The binder, a nanobody, covers a mostly helical patch, bordered by loops and a strand, on a TrmB family transcriptional regulator from Salinigranum.

Target sequence: MTQLAAPTTQSTTVDPLPSAIDSASAKLVYLYLDTVGPTTITELSAALDMRMLGLYSVLDTLASDGLVDSEGETYFLA

Starting nanobody: QVQLQESGGGLVQPGGSLRLSCAASGTNLSINDMGWYRQAPGKERELVASIFSDGITEYAESVEGRFTISRDNVKNTLYLQMNSLKPEDTAMYYCRDLSRSSWGQGTQVTVSS

Folding the sequences together gives this model.
Amino acid sequence: MTQLAAPTTQSTTVDPLPSAIDSASAKLVYLYLDTVGPTTITELSAALDMRMLGLYSVLDTLASDGLVDSEGETYFLA
Amino acid sequence: QVQLQESGGGLVQPGGSLRLSCAASGTNLSINDMGWYRQAPGKERELVASIFSDGITEYAESVEGRFTISRDNVKNTLYLQMNSLKPEDTAMYYCRDLSRSSWGQGTQVTVSS
């Protein structure tokens, strides 16, 4: 991956993602929910520019690992 | 209470076709996001086809052009038409309301010569 050069960058440490999260799409969804809080499927799809089918697949994986939960259409970190 | 019952699975030769059915009660299929999943031995469940509340359909790349999801609002039944079947399509197939976490027993599809 090529990183754009910037005049100054500050080193930031981000807590490691749970080791069960293997795909880039799953990491993105997890980090979004961690940052934003409870979010609907349509909001996730729009915000992350993900097809709904792919998003449902990712959420299923995260839910099966106990990392995400839902109430109605709203998803949130477990 | 929502109940979904899959049927229509069976043994089919490569290149063949099958149509799976999912009879629903306790939910209106026309207003929910619905999908078909499959799980092959030793693999994770995979969402292969979805039909959304607005009628738009989406497919996993592995089945696009071969599988078609549809619903019959009169019978409250979800379908999966599977054409040009390959041995790698062998799996237990499940229908599901995508907003709910429960799973049915599924229907077995076996593609073998």
């Amino acid at each position: 991956m090529t990183q754009l050069a910037a005049p100054t960058t500050q080193s930031t440490t981000v807590d490691p993602l749970p080791s069960a999260i293997d795909s880039a799409s799953a990491k993105l969804v997890y980090l979004y929910l961690d940052t934003v809080g409870p979010t609907t499927i349509t909001e996730l799809s729009a915000a992350l520019d993900m097809r709904m089918l792919g998003l449902y697949s990712v959420l299923d994986t995260l839910a099966s690992d106990g990392l995400v939960d839902s109430e109605g259409e709203t998803y949130f970190l477990a | 209470q929502v109940q979904l019952q899959e049927s229509g699975g069976g043994l089919v030769q490569p290149g063949g076709s099958l149509r799976l059915s999912c009879a629903a009660s306790g939910t209106n299929l026309s207003i929910n996001d619905m999908g078909w999943y499959r799980q092959a031995p030793g693999k994770e469940r995979e969402l292969v086809a979805s039909i959304f509340s607005d009628g738009i359909t989406e497919y996993a790349e592995s089945v696009e052009g071969r599988f078609t999801i549809s619903r019959d609002n009169v019978k409250n039944t979800l379908y999966l038409q599977m054409n040009s079947l390959k041995p790698e399509d062998t799996a237990m197939y499940y229908c599901r309301d995508l907003s709910r976490s429960s799973w049915g027993q599924g229907t077995q599809v076996t593609v073998s010569s």

Every structure and binding change here comes from a computer model assessing predicted interfaces, and none is measured. Residues are numbered sequentially along each chain, without an antibody numbering scheme. Each design mutates the parent sequence, meaning the best so far, and is compared with it.

Problem: What happens when the binder takes Y59F in CDR2 with L98I and S99Y in CDR3?

Solution: The modelled interface deteriorates sharply, so the parent sequence stays. In the parent, Y59 makes a backbone hydrogen bond to target R51, L98 rests against target Y56, and S99 grazes target G72. The mutant has no reliable placement, and no single mutation can be blamed.

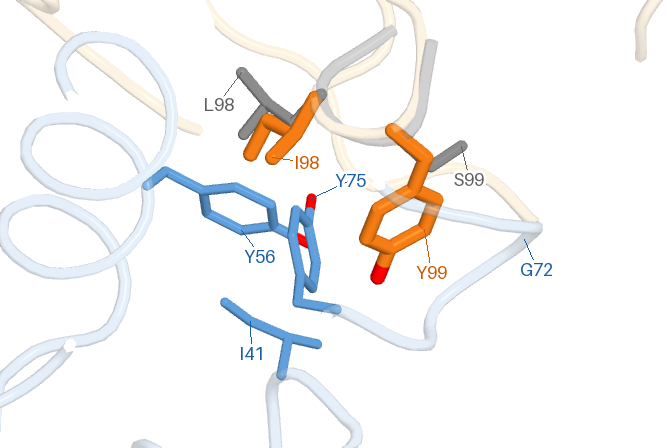
S99Y and L98I overlaid on the earlier pose near target I41, Y56, G72 and Y75, with old side chains gray, new ones orange and target residues blue. In every panel, a dashed line is a polar contact in that particular model; only those that persist from model to model count as bonds in the text.

Problem: How does D33G in CDR1 fare?

Solution: Predicted affinity falls steeply. Binder D33 both hydrogen-bonds to and lies against target Y56. Glycine has no side chain for either job, which may be why the model cannot settle on a pose.

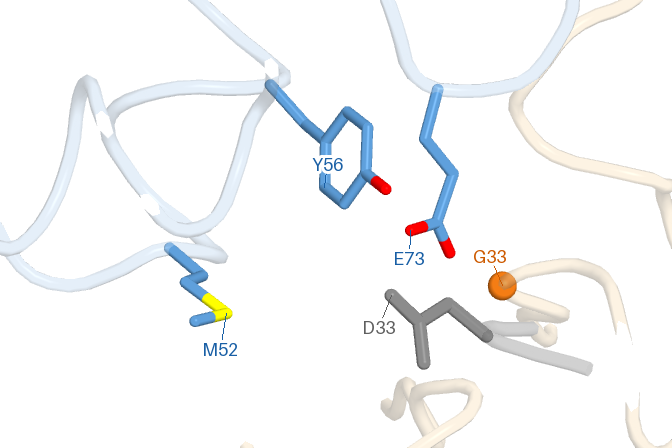
D33G with target M52, Y56 and E73.

Problem: What does L98I do alone?

Solution: It underperforms badly in silico, with no dependable pose. Isoleucine is as hydrophobic as leucine but branches nearer the backbone, so the binder's fit against target Y56 seems to depend on shape.

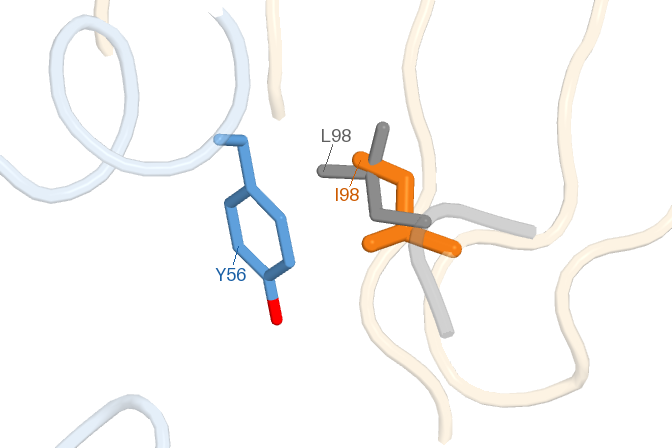
L98I overlaid on the earlier pose beside target Y56.

Problem: What follows from F52Y in CDR2?

Solution: The modelled interface improves, and this design becomes the parent sequence. Like phenylalanine, binder Y52 sits against target M52 and Y56, but it also hydrogen-bonds to the backbone of target L53. The added hydroxyl probably anchors the ring without sacrificing its packing.

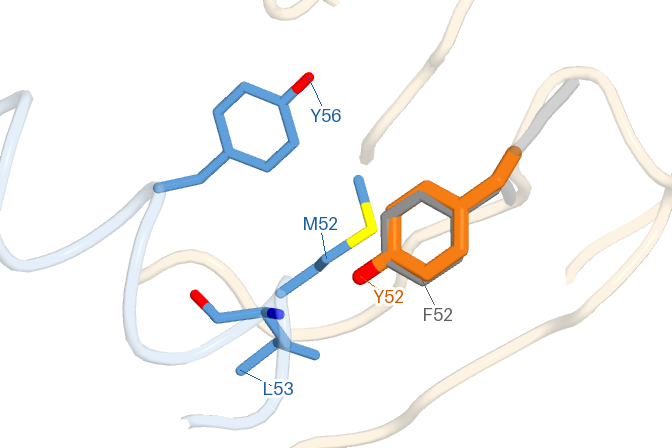
F52Y with target M52, L53 and Y56.

Problem: How do Y52F, Y59N and L98F perform together?

Solution: Predicted affinity drops far below the parent's, and the placement is uncertain. The binder gives up the Y52 hydroxyl, changes a residue that now only brushes target R51 and L53, and replaces the leucine against target Y56 with a larger ring. Their separate effects are unknown.

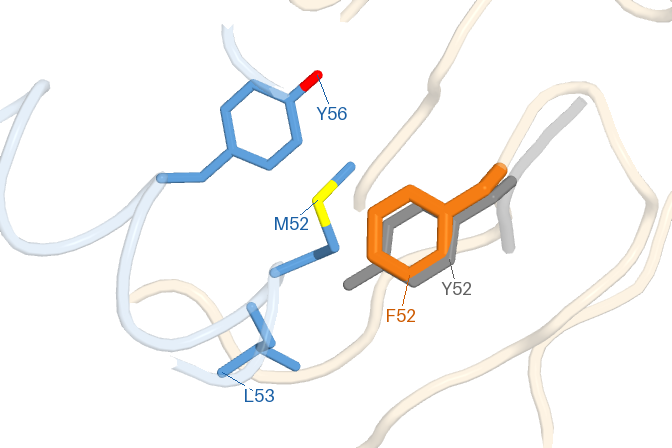
Y52F with target M52, L53 and Y56.

Problem: What is the effect of D33L?

Solution: The modelled interface deteriorates greatly, leaving no trustworthy pose. Leucine is close to aspartate in shape but cannot hydrogen-bond to target Y56 through its side chain, which suggests that packing alone is insufficient here.

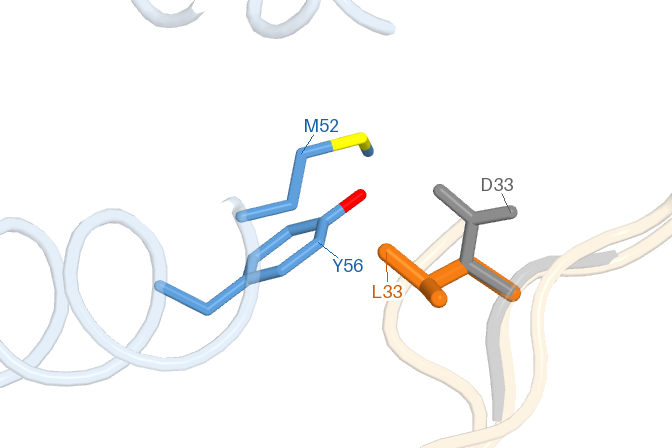
D33L overlaid on the earlier pose near target M52 and Y56.

Problem: What comes of combining D33E, L98W and S99K?

Solution: This design underperforms heavily in silico and cannot be placed reliably. Binder positions 33 and 98 both touch target Y56 and both grow, while a long cation replaces the serine near target G72. Crowding is a plausible but unconfirmed cause.

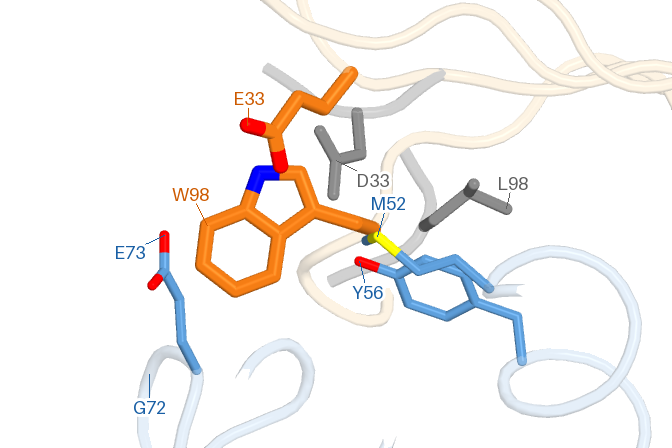
L98W and D33E overlaid on the earlier pose near target M52, Y56, G72 and E73.

Problem: How does Y52K compare with the parent sequence?

Solution: Predicted affinity falls a long way, and no clear pose emerges. A flexible, charged lysine is probably a poor substitute for the binder's flat ring against target M52 and Y56, even though it could donate a hydrogen bond.

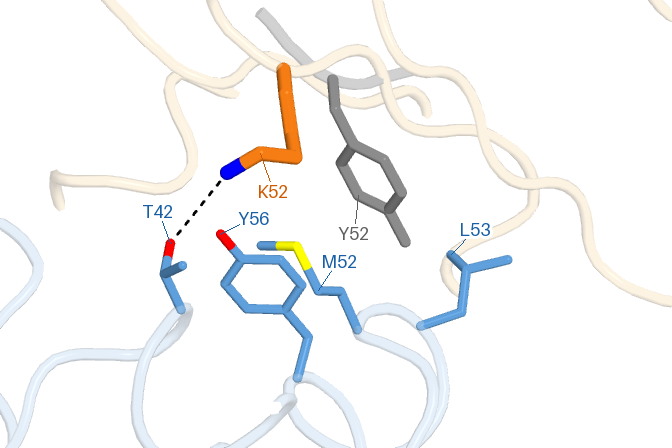
Y52K with target T42, M52, L53 and Y56.

Problem: What happens with S30G and D33N in CDR1 plus S99T in CDR3?

Solution: The design outperforms by a wide margin in silico, and all three mutations enter the parent sequence. Binder N33 keeps the hydrogen bond to target Y56, though not the packing, and adds one to target E73. Binder T99 nestles against target G72 and E73 and hydrogen-bonds to E73, where serine only skimmed G72. Position 30 makes no lasting contact either way. Trading an acid for a neutral hydrogen-bond donor near a glutamate makes chemical sense, but the gain belongs to the set.

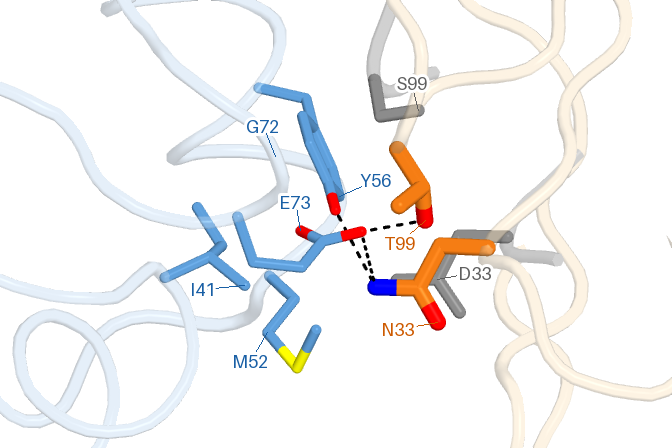
D33N and S99T with target I41, M52, Y56, G72 and E73.

Problem: Does L29V in CDR1 change the prediction?

Solution: Predicted affinity holds about level, and the parent sequence keeps leucine. Neither side chain has a persistent contact with the target, so trimming this one probably leaves the interface alone.

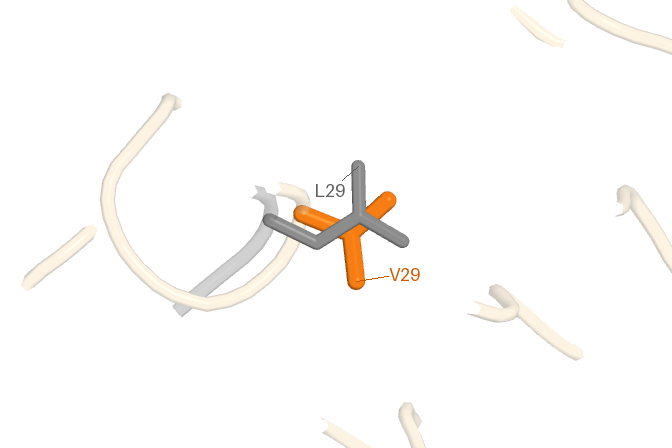
L29V, with no target residue near enough to draw.

Problem: How do S50N in CDR2 and R96E and L98V in CDR3 fare together?

Solution: The modelled interface deteriorates severely, with no credible pose. Binder R96 forms a salt bridge with target D60, which glutamate would be expected to repel. However, the design also shortens the leucine on target Y56 and enlarges the serine grazing target L53, so charge may be only part of the cause.

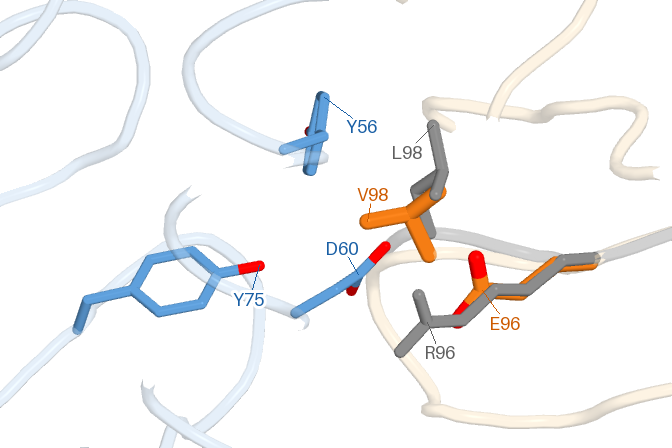
L98V and R96E overlaid on the earlier pose near target Y56, D60 and Y75.

Problem: What does N33T do?

Solution: Predicted affinity falls markedly, and the binder's position becomes uncertain. Threonine is polar, but it is shorter and branched, so it may be unable to span target Y56 and E73 as asparagine does.

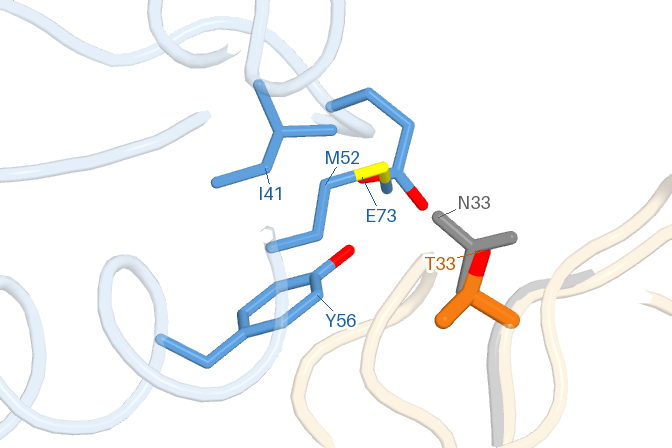
N33T overlaid on the earlier pose near target I41, M52, Y56 and E73.

Problem: What results from N33Y, S50I and R96K?

Solution: In silico, the design greatly underperforms and finds no convincing pose. A bulky ring replaces the binder's link to target Y56 and E73, isoleucine adds bulk near target L53, and lysine keeps the charge opposite target D60 with a different geometry. Lysine cannot be judged separately from the others.

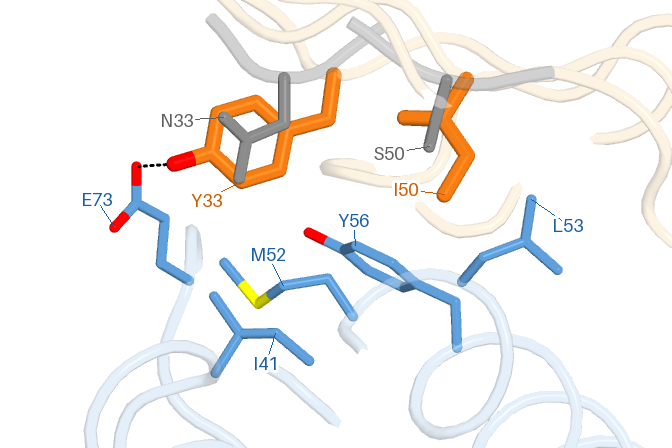
N33Y and S50I with target I41, M52, L53, Y56 and E73.

Problem: What is the effect of I31L in CDR1?

Solution: The modelled interface is essentially unchanged, so the mutation is not carried forward. Binder position 31 stays out of regular contact with the target, which likely explains its tolerance of this swap.

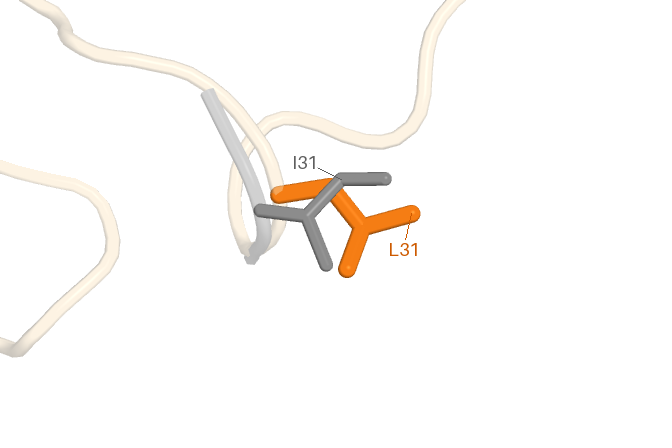
I31L, with no target residue near enough to draw.

Problem: How does L98T perform?

Solution: Predicted affinity falls substantially. The binder shifts, and T98 lies against target M52 instead of Y56. Binder framework residue Y37 now touches and hydrogen-bonds to target Y56, while framework L47 meets target M52. Meanwhile, binder N33 loses its hydrogen bonds to target Y56 and E73, and Y37 loses its bond to target D60. Leucine appears to help hold the whole interface in register.

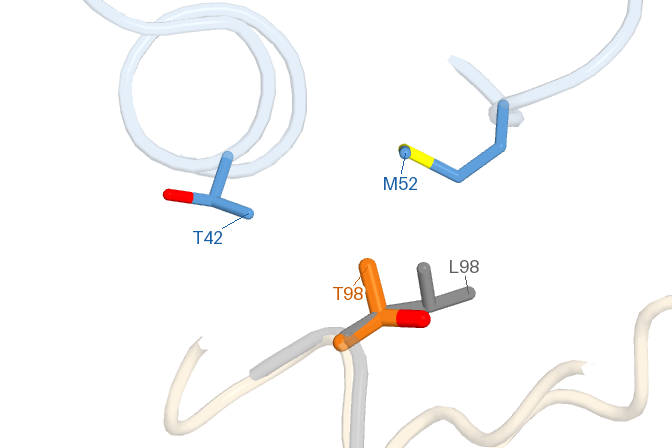
L98T near target T42 and M52, with the old binder overlaid on the new pose.

Problem: What follows from R96T?

Solution: The modelled interface deteriorates drastically, and no firm pose remains. Short, neutral threonine cannot reproduce the salt bridge to target D60, suggesting that this pairing is an important anchor.

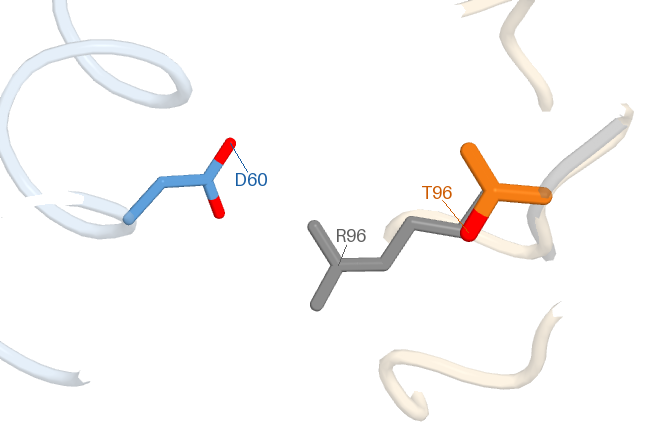
R96T overlaid on the earlier pose beside target D60.

The best design overall carries S30G, D33N, F52Y and S99T. It far outperforms the start in silico, although its predicted interface is only moderately confident.

Final nanobody: QVQLQESGGGLVQPGGSLRLSCAASGTNLGINNMGWYRQAPGKERELVASIYSDGITEYAESVEGRFTISRDNVKNTLYLQMNSLKPEDTAMYYCRDLTRSSWGQGTQVTVSS

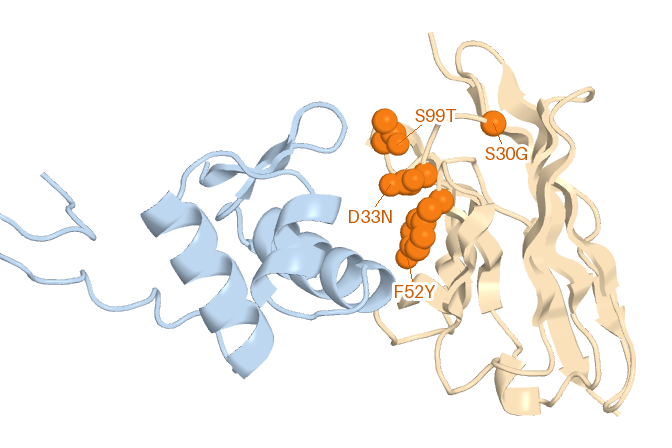
The whole final complex, with the target pale blue, the binder pale orange and side chains that differ from the start as orange spheres.

The predictions favor a binder that surrounds target Y56 with closely fitted side chains: leucine at 98, an aromatic ring at 52, preferably tyrosine for its bond to the target L53 backbone, and a compact hydrogen-bonding residue at 33. On the flanks, they favor arginine at 96 opposite target D60 and, as a combination, N33 and T99 engaging target E73.

Binder Y37 on target D60, L47 on target L53 and Y56, and E58 along target R51 to L53 also carry the modelled interface but are never mutated. Binder Y59 bonds to target R51 through its backbone, and its side-chain preference is unresolved. Conservative swaps at 29 and 31 make little difference. The predictions argue against glycine, leucine or threonine at 33, lysine at 52, threonine at 96, and isoleucine or threonine at 98.